Interviewer: The target is a DUF6265 domain-containing protein from Sphaerotilaceae.

Target sequence: MLATLLLAAGLSASPADLAFMQGSWEGRLGSLQLQERWTDAAGGLMLGVARNLKGEGAARRAVGFEFLRIEFRQDGSVVYVAQPQGRPPTEFRLTALETGSARFENPQHDHPKSIRYRLEGPDDLVAELEGTEGTQRFRFQRAPSGER

Starting minibinder, the first parent sequence: DEAEELAKLLIRGKDDPAAREEFKRRAREAKRRSGSAIPAEFFFYLRFYAPAEGLKISDFFEDVRFLREN

In silico complex, binder last:
């Protein structure tokens, strides 16, 4: 019983391990403008939000959003929780961690089964959504503080 | 938007053969123009619209694989 609890705790990561994701991020995917923002991990919780835009100037409009969070749970697991369009959550458990890189998996989900965030430079973040039928890659640049 | 319309056509094509044939035609045209039958943002739209119709991404795996390979 006690050894089982220690094993679950041994799969954890610290908030510092995910600090590379903190900030405001902007990118493009075809005609879509991608925005994503992540807080620090206060109290074992990182909050995130994604907003997707099309058009320019006065014609610019939101076409999608996603509520996101990362929970550092009491059992030692680190869980990425996604709510596309505010729909019921899908959970992805942290399975791999390297400096500036974290992978979260849910093998029971149809697509994606894996979400990986990785820095390619201090201001270059890549999100990879992987499944049985391929990988989609989203590239972001760190946005300046203030409006953008 | 071509990617959004393609995603909607694929979804509707589950129950509508005419929509499925139109999807194939437009995907082949897109491949001739850009080298890819499916724009990168297509999966974004499929992920957002398929659940609204009670469908999963896995319902389209054969179609997606075929288009990526051809």
């Amino acid at each position: 019983m006690l050894a089982t609890l220690l094993l679950a705790a041994g799969l954890s990561a610290s908030p510092a391990d995910l600090a590379f994701m903190q900030g405001s991020w902007e990118g493009r995917l075809g005609s879509l403008q991608l925005q994503e923002r992540w807080t620090d991990a206060a109290g074992g919780l990182m909050l995130g939000v994604a907003r997707n835009l099309k058009g320019e100037g006065a014609a610019r409009r939101a076409v999608g959003f996603e509520f996101l969070r990362i929970e550092f749970r009491q059992d030692g697991s680190v869980v990425y929780v996604a709510q596309p369009q505010g729909r019921p959550p899908t959970e992805f458990r942290l399975t791999a961690l390297e400096t500036g890189s974290a992978r979260f998996e849910n093998p029971q989900h149809d697509h994606p089964k894996s979400i990986r965030y990785r820095l390619e430079g201090p201001d270059d973040l890549v999100a990879e959504l992987e499944g049985t039928e391929g990988t989609q890659r989203f590239r972001f640049q760190r946005a300046p503080s203030g409006e953008r | 938007d071509e990617a959004e319309e393609l995603a909607k056509l694929l979804i509707r094509g589950k129950d509508d053969p005419a929509a499925r044939e139109e999807f194939k035609r437009r995907a082949r045209e897109a491949k001739r123009r850009s080298g890819s039958a499916i724009p990168a943002e297509f999966f974004f739209y499929l992920r957002f619209y398929a659940p609204a119709e009670g469908l999963k991404i896995s319902d389209f795996f054969e179609d997606v694989r075929f288009l990526r390979e051809n």

Designer: Every structure and binding effect discussed here is a computer prediction; no laboratory measurement stands behind any of it.

Interviewer: The first candidate carries Phe43→Arg on the binder's helix 3, with Ile57→Val and Glu62→Pro on helix 4. How does it fare?

Designer: It shows a large predicted loss, so the parent sequence stands. In the parent, Phe43 packs against target Gln136, while Ile57 packs on target His111 and its backbone hydrogen-bonds to target Asp110. Glu62 has no steady contact. The variant's own pose is too uncertain to read, but swapping an aromatic ring for a charged chain probably costs packing. The three mutations can't be separated.

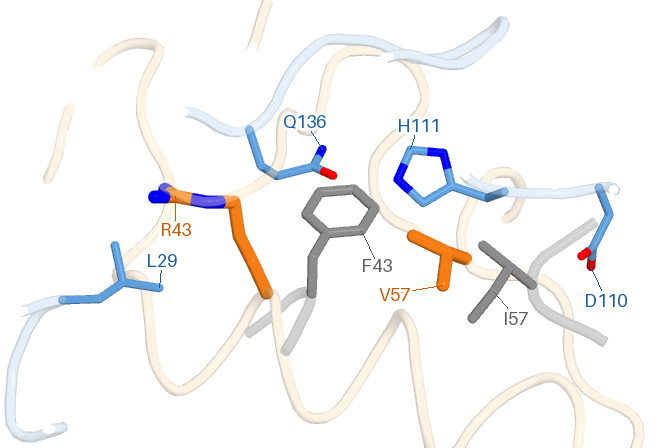
Close-up of Phe43→Arg and Ile57→Val, laid onto the earlier design's pose, with the old side chains gray, the new ones orange, and target residues Leu29, Asp110, His111 and Gln136 blue. Each close-up shows one of several predicted models, with close polar atoms joined by dashes; the description keeps to bonds found in a majority of the models.

Interviewer: Next, three mutations on helix 4: Ser58→Leu + Phe61→Trp + Arg65→His.

Designer: The modelled interface deteriorates, and nothing is carried forward. In the parent, Ser58 sits against target Asp110, with a hydrogen bond from its backbone; Phe61 packs on target Glu133, and Arg65 only grazes that same glutamate. No reliable variant pose shows what replaces these contacts. One plausible factor is that leucine offers a greasy side chain to an acidic aspartate.

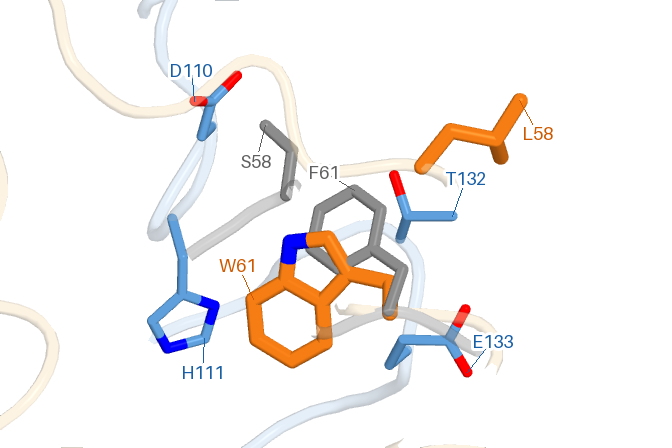
Close-up of Phe61→Trp and Ser58→Leu, with target residues Asp110, His111, Thr132 and Glu133.

Interviewer: What about Arg47→Gln + Phe48→Trp on helix 3, together with Phe61→Gln on helix 4?

Designer: That candidate is predicted to bind worse than the parent sequence. Arg47 starts with a salt bridge to target Glu66. Phe48 packs on target Gln85, and its backbone hydrogen-bonds to target Arg87; Phe61 lies on target Glu133. Glutamine carries no charge, so the salt bridge can't survive, which may be part of the cost. The new contacts are not predicted with enough confidence to say more.

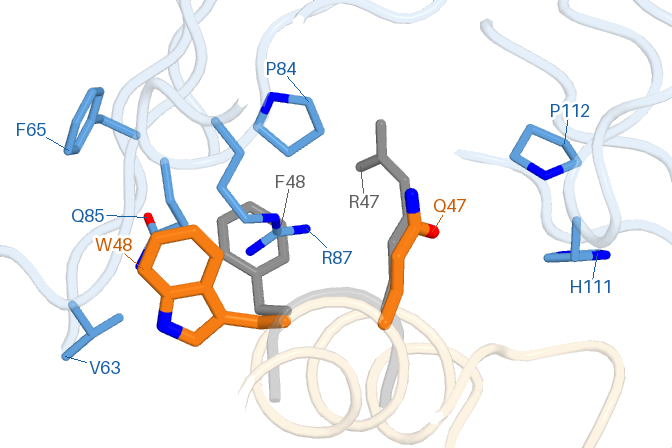
Close-up of Phe48→Trp and Arg47→Gln, laid onto the earlier design's pose, with target residues Val63, Phe65, Pro84, Gln85, Arg87, His111 and Pro112.

Interviewer: Now Phe43→Arg returns, this time paired with Phe61→Leu.

Designer: Again a predicted loss, and the parent sequence is unchanged. Both original rings make packing contacts, Phe43 with target Gln136 and Phe61 with target Glu133. Arginine at 43 has now accompanied two losing candidates, which fits a preference for an uncharged aromatic there, though each time it has had company. The model leaves the replacement contacts unresolved.

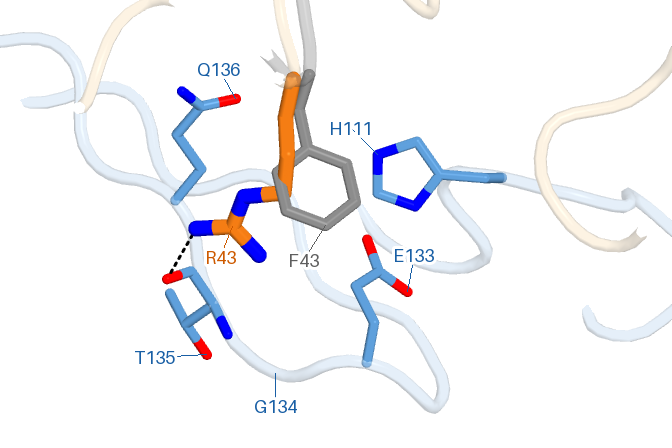
Close-up of Phe43→Arg, with target residues His111, Glu133, Gly134, Thr135 and Gln136.

Interviewer: The next candidate combines Pro51→Trp, at the end of helix 3, with Ser58→Lys and Phe61→Asn on helix 4.

Designer: The predicted loss is large. Pro51 packs on target Arg87 in the parent, Ser58 contacts target Asp110, and Phe61 covers target Glu133. Lysine's positive charge might look suited to Asp110, so charge alone doesn't account for the result. Without a dependable pose, the contacts leave it unexplained.

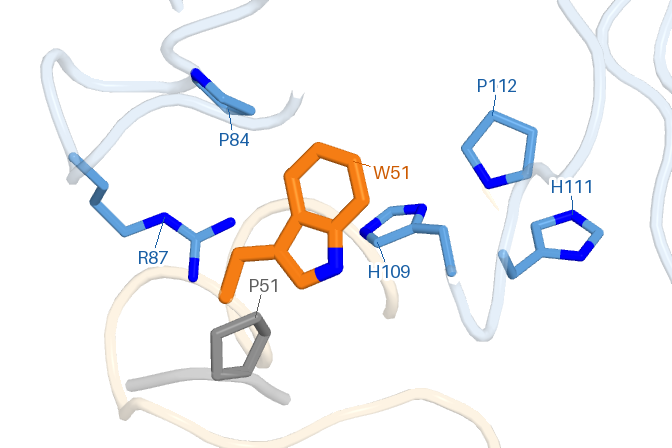
Close-up of Pro51→Trp, with target residues Pro84, Arg87, His109, His111 and Pro112.

Interviewer: And Glu41→Asp + Phe43→Val, both on helix 3?

Designer: This one is predicted to bind worse, so both original residues stay. Glu41 packs on target Leu29, and its side chain hydrogen-bonds to the backbone of target Ser31. Aspartate keeps the charge but is shorter, and valine is smaller than phenylalanine; either change could reduce contact. The uncertain variant pose can't tell us which matters more.

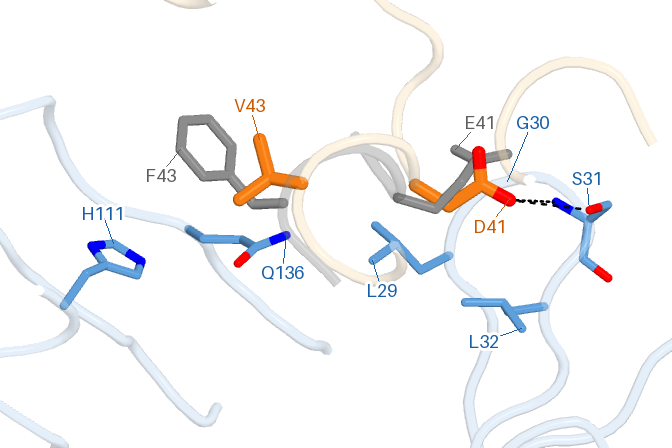
Close-up of Glu41→Asp and Phe43→Val, with target residues Leu29, Gly30, Ser31, Leu32, His111 and Gln136.

Interviewer: Back on helix 4, Ser58→Tyr joins Arg65→Leu.

Designer: The modelled interface deteriorates badly. Ser58 is a small residue lying against target Asp110, while Arg65 makes only slight contact with target Glu133. Leucine, lysine and tyrosine, the three replacements seen at 58 so far, are all bulkier than serine, so crowding is a reasonable suspicion. It remains a suspicion, since other mutations came along each time and this pose is not trustworthy.

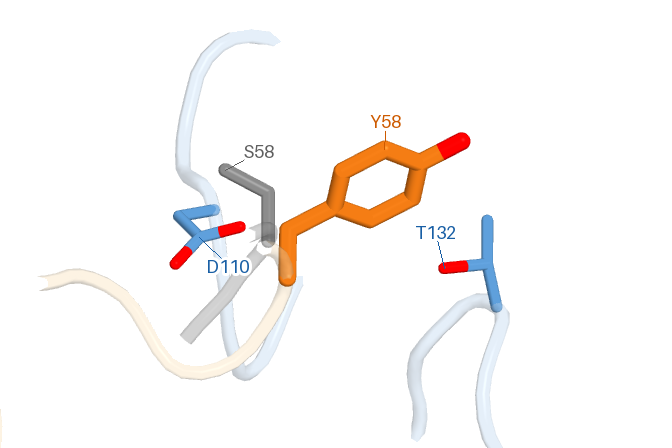
Close-up of Ser58→Tyr, with target residues Asp110 and Thr132.

Interviewer: Pro51→Trp comes back, now with Ile57→His at the start of helix 4.

Designer: A predicted loss, and the parent sequence holds. Pro51 gives up its place on target Arg87. Ile57 had packed on target His111 while its backbone hydrogen-bonded to target Asp110. Histidine is more polar than isoleucine, which may weaken that packing, but the model doesn't settle where either new side chain goes.

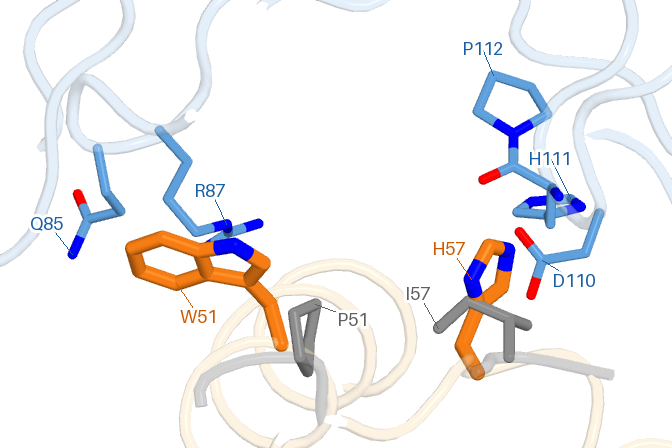
Close-up of Pro51→Trp and Ile57→His, laid onto the earlier design's pose, with target residues Gln85, Arg87, Asp110, His111 and Pro112.

Interviewer: The following candidate has Glu41→Leu on helix 3 and Phe61→Val on helix 4.

Designer: It comes out about level with the parent sequence, so neither mutation is adopted. Here the pose is readable. Leu41 packs on target Leu29 and Leu32, but the hydrogen bond to the backbone of target Ser31 is gone. Val61 retains only a light touch on target Glu133. Phe43 picks up packing on target His111 and Glu133, and Ala40 gains a backbone hydrogen bond to target Gln136, while binder Tyr45 and Ser58 lose packing. The likely reading is that greasy contact gained offsets polar contact lost.

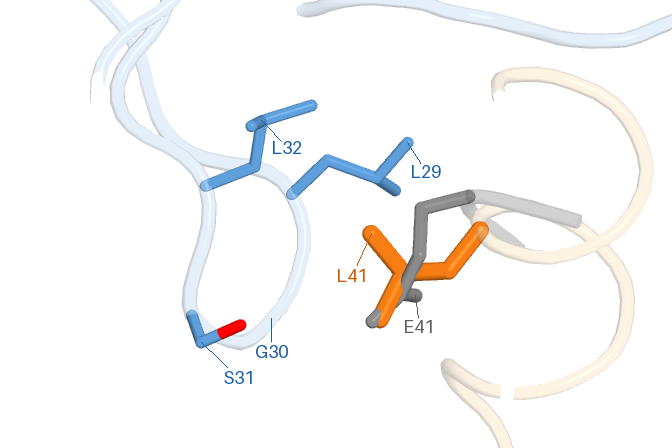
Close-up of Glu41→Leu, with target residues Leu29, Gly30, Ser31 and Leu32.

Interviewer: Three scattered mutations next: Glu4→Pro on helix 1, Arg47→Leu on helix 3, and Lys56→Gln in the loop before helix 4.

Designer: Predicted to bind worse. All three remove a charge. Glu4 had a salt bridge with target Lys54, and Arg47 had one with target Glu66; neither proline nor leucine can replace those. Lys56 made only a fleeting contact with target Asp110. Losing the two salt bridges probably hurts, though no confident pose apportions the damage.

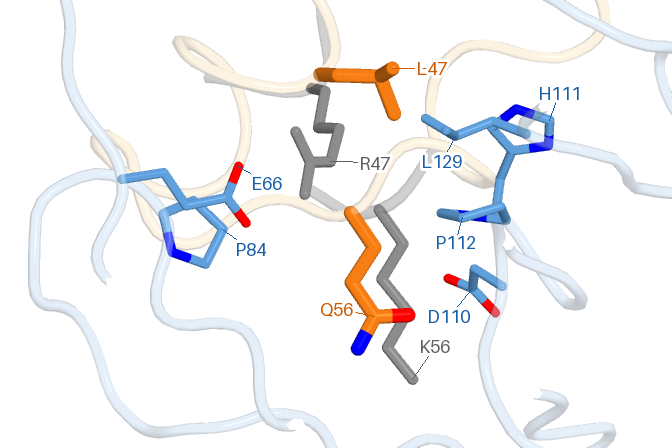
Close-up of Arg47→Leu and Lys56→Gln, with target residues Glu66, Pro84, Asp110, His111, Pro112 and Leu129.

Interviewer: How about Pro51→Leu with Lys56→Glu?

Designer: The modelled interface deteriorates, and the parent sequence remains in place. Pro51 had packed on target Arg87, and Lys56 lay near target Asp110. Glutamate puts a negative charge close to another negative charge, so repulsion is a fair inference. What leucine does at 51 can't be read from the prediction.

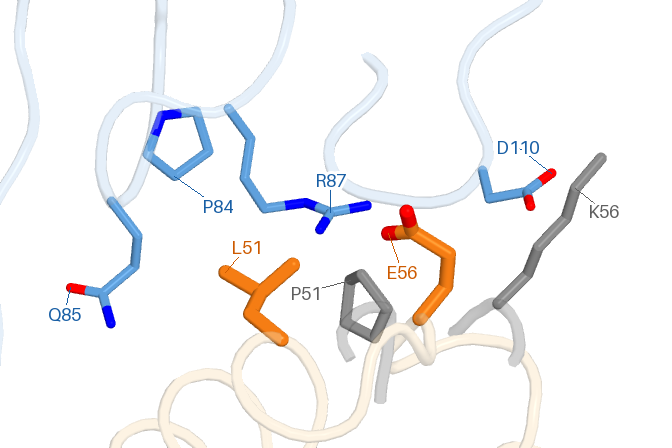
Close-up of Pro51→Leu and Lys56→Glu, with target residues Pro84, Gln85, Arg87 and Asp110.

Interviewer: Then Glu41→Tyr + Phe44→Val on helix 3, plus Lys56→Tyr in the loop.

Designer: Another predicted loss. Tyrosine at 41 lacks the charged group that reached the backbone of target Ser31. Phe44 had packed on target Leu32 and Asn52, and valine has less surface to offer them. That smaller side chain may contribute, but three mutations arrive together and the new arrangement is unclear.

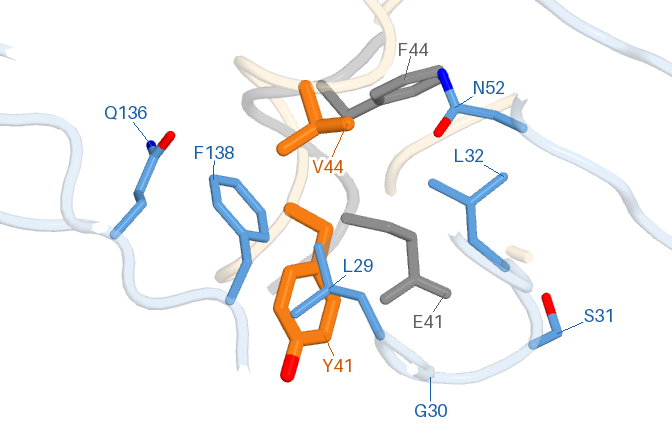
Close-up of Glu41→Tyr and Phe44→Val, with target residues Leu29, Gly30, Ser31, Leu32, Asn52, Gln136 and Phe138.

Interviewer: Now Glu4→Leu on helix 1 and Phe48→Tyr on helix 3.

Designer: No real predicted change either way, so the parent sequence continues unaltered. Tyr48 hydrogen-bonds to target Asn52 and Glu66 and packs across target Gly64, Phe65, Pro84 and Gln85. Against that, Leu4 has no steady contact where Glu4 held target Lys54 in a salt bridge, and binder Tyr45 loses its contacts with target Leu32 and Lys54. New polar contacts on one side seem to balance lost ones on the other.

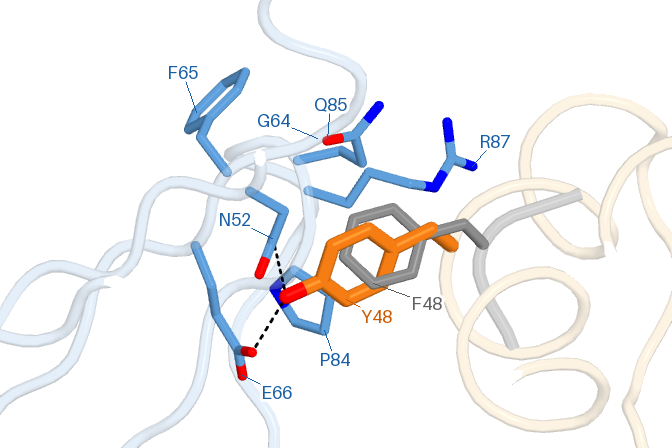
Close-up of Phe48→Tyr, with target residues Asn52, Gly64, Phe65, Glu66, Pro84, Gln85 and Arg87.

Interviewer: The next pair is Ala40→Glu on helix 3 and Glu62→Pro on helix 4.

Designer: This is a large predicted gain, and both mutations are carried forward into a new parent sequence. Ala40 had only packed on target Leu29. Glu40 keeps that packing and adds hydrogen bonds to target Gln136 from both its side chain and its backbone. Nearby, Glu41 gains a hydrogen bond to target Ser31, Phe43 packs on target His111, and Glu4 trades target Lys54 for a salt bridge with target Arg61. Position 62 touches nothing steadily before or after. The new polar contacts at 40 probably help, but the pair was never split, so proline's share is unknown.

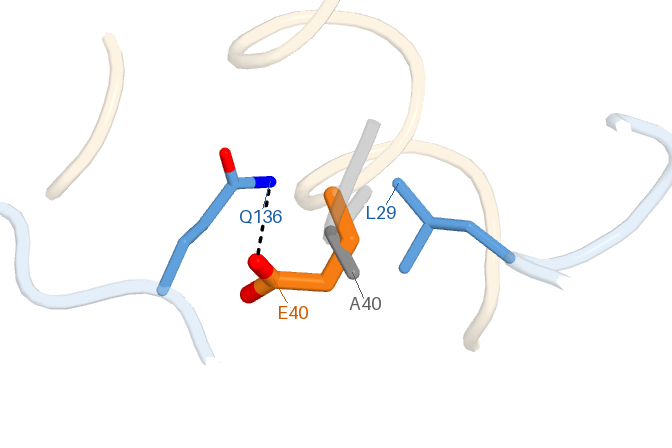
Close-up of Ala40→Glu, with target residues Leu29 and Gln136.

Interviewer: On that new parent, what do Phe44→Tyr and Lys56→Pro do?

Designer: The candidate is predicted to bind worse, so Phe44 and Lys56 stay. Tyr44 still packs on target Leu32 and Asn52 and gains a hydrogen bond to Asn52, but loses packing on target Leu29. Pro56 barely meets target Asp110, where Lys56 had packed. Most notably, Glu40 loses both hydrogen bonds to target Gln136, a likely reason for the setback. Which mutation disturbs them isn't shown.

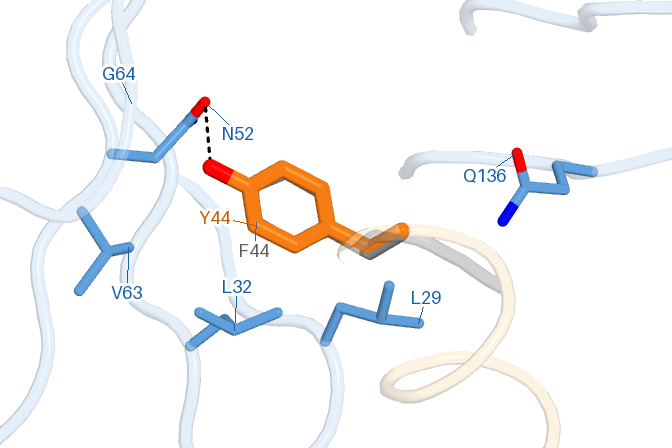
Close-up of Phe44→Tyr, with target residues Leu29, Leu32, Asn52, Val63, Gly64 and Gln136.

Interviewer: Next, three aromatic positions change together: Phe43→Gly + Phe48→Trp + Phe61→Ser.

Designer: A large predicted loss. Phe43 had packed on target His111, Gly134 and Gln136; Gly43 just brushes Gln136. Trp48 still packs, on target Gly64, Phe65 and Gln85. Ser61 hydrogen-bonds to target Glu133 but no longer reaches His111 or Gly134. Glu40's backbone hydrogen bond to target Gln136 also goes, as does a salt bridge from Arg65 to target Glu133. Glycine has no side chain to fill the space of a ring, so lost packing at 43 is a sensible partial explanation.

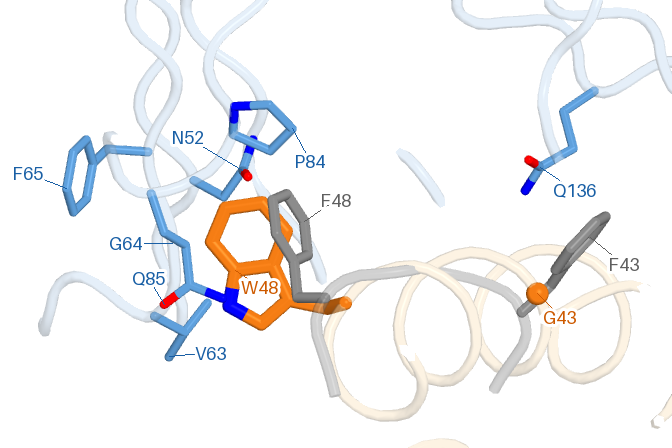
Close-up of Phe48→Trp and Phe43→Gly, with target residues Asn52, Val63, Gly64, Phe65, Pro84, Gln85 and Gln136.

Interviewer: Asp1→Thr at the start of the chain now joins Ala37→Val and Phe44→Met on helix 3.

Designer: The modelled interface deteriorates sharply. Asp1 and Ala37 were only lightly in contact, with target Lys54 and Gly30 respectively, whereas Phe44 packed on target Leu29, Leu32 and Asn52. Methionine is greasy but not aromatic, so losing the ring may matter. The variant's contacts are too uncertain to test that idea.

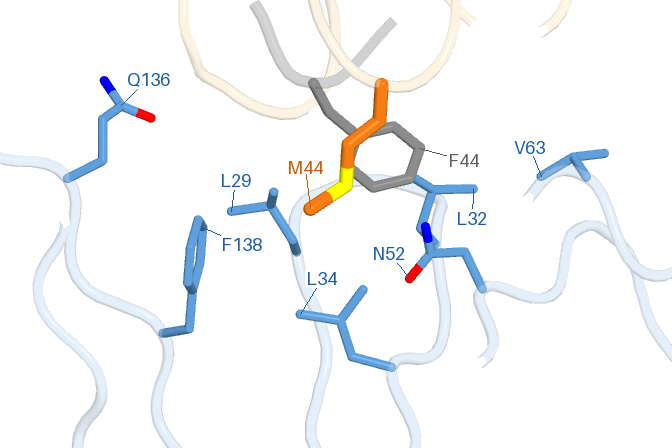
Close-up of Phe44→Met, with target residues Leu29, Leu32, Leu34, Asn52, Val63, Gln136 and Phe138.

Interviewer: And Ala37→Glu + Phe43→Ala on helix 3, with Arg68→Glu on helix 4?

Designer: Much worse, by prediction, and none of the three is kept. Phe43 gives up a ring that packed on target His111, Gly134 and Gln136, and alanine is far smaller. Arg68 had used its side chain to hydrogen-bond to the backbone of target Thr135; glutamate reverses the charge there. Either could plausibly hurt, but no clear pose separates them from the change at 37.

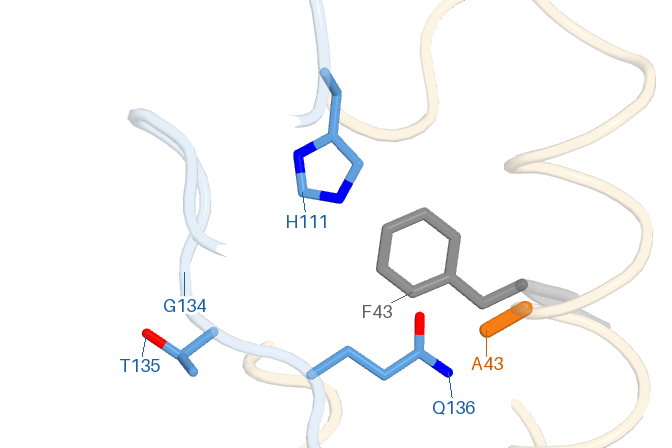
Close-up of Phe43→Ala, with target residues His111, Gly134, Thr135 and Gln136.

Interviewer: The next candidate brings back Phe44→Tyr, with Phe48→Ile on the same helix and Phe61→Ala on helix 4.

Designer: A plain predicted gain, and all three mutations join the parent sequence. Tyr44 packs on target Leu32, Asn52 and Val63 and hydrogen-bonds to Asn52, though it leaves Leu29. Ile48 contacts the target only lightly, and Ala61 keeps just its packing on target Glu133. Around it, Phe43 and Val64 now pack on Glu133, and Arg68 hydrogen-bonds to that residue's backbone, while Arg65 loses its salt bridge with it. Trimming position 61 may let neighbours approach Glu133, but the credit belongs to the set. Tyr44 also appeared in a losing candidate.

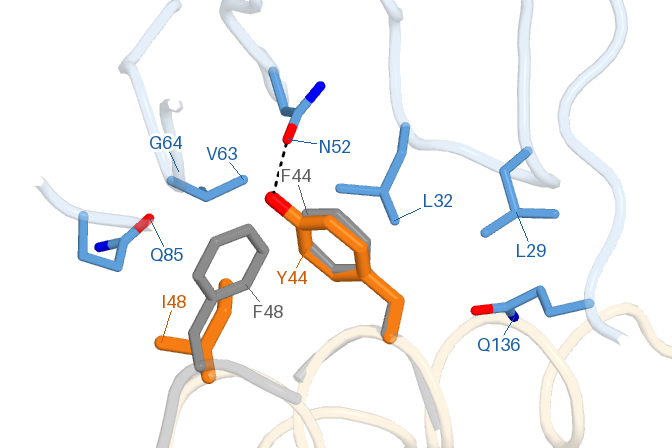
Close-up of Phe44→Tyr and Phe48→Ile, with target residues Leu29, Leu32, Asn52, Val63, Gly64, Gln85 and Gln136.

Interviewer: So where does the design end up?

Designer: This last parent sequence is the overall best, with a large predicted gain over the start. It carries Ala40→Glu, Phe44→Tyr, Phe48→Ile, Phe61→Ala and Glu62→Pro.

Final sequence: DEAEELAKLLIRGKDDPAAREEFKRRAREAKRRSGSAIPEEFFYYLRIYAPAEGLKISDFAPDVRFLREN

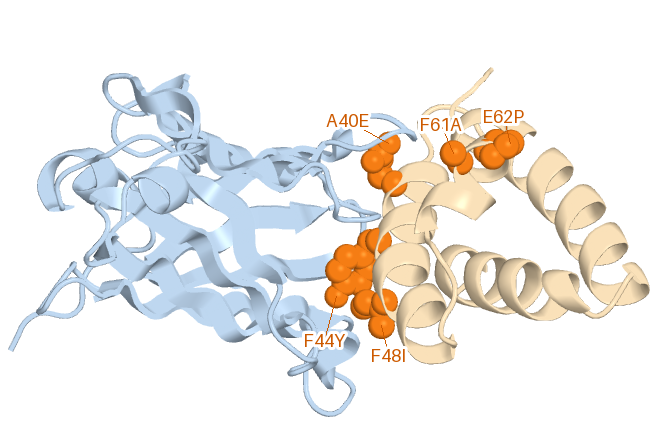
The whole final complex, with the target in pale blue, the binder in pale orange, and the side chains that differ from the start as orange spheres.

Interviewer: What, then, does this target want from a binder?

Designer: The predictions favor a helix 3 that mixes polar reach with aromatic packing. Position 40 does well with glutamate, which can hydrogen-bond to target Gln136 and still pack on Leu29. Position 41 favors glutamate for target Ser31 and Lys54; leucine came out level, in company. Position 43 favors phenylalanine against target His111, Glu133 and Gln136: arginine, valine, glycine and alanine all appeared in losing candidates. Position 44 suits an aromatic, with tyrosine adding a hydrogen bond to target Asn52, though its result depended on its partners. Arg47 is worth keeping, since it now reaches target Gln136, His111 and Phe138.

Interviewer: And beyond that helix?

Designer: Acidic residues at 1 and 4 pair with target Lys54 and Arg61. Lys56 sits well by target Asp110, and every replacement there came with a loss. Ile57 and a small Ser58 favor the stretch at Asp110 and His111, while Arg68 holds the backbone of target Glu133 and Thr135. Position 61 tolerates alanine, but serine fell in a losing set, so small size alone is no guarantee. Position 48 remains ambiguous: isoleucine belongs to the best design despite its light contact, tyrosine came out level, and tryptophan lost twice. The predictions advise against removing the ring at 43, adding bulk at 51 or 58, or putting a negative charge at 56. Because most mutations were tested in groups, these are leanings, not settled rules.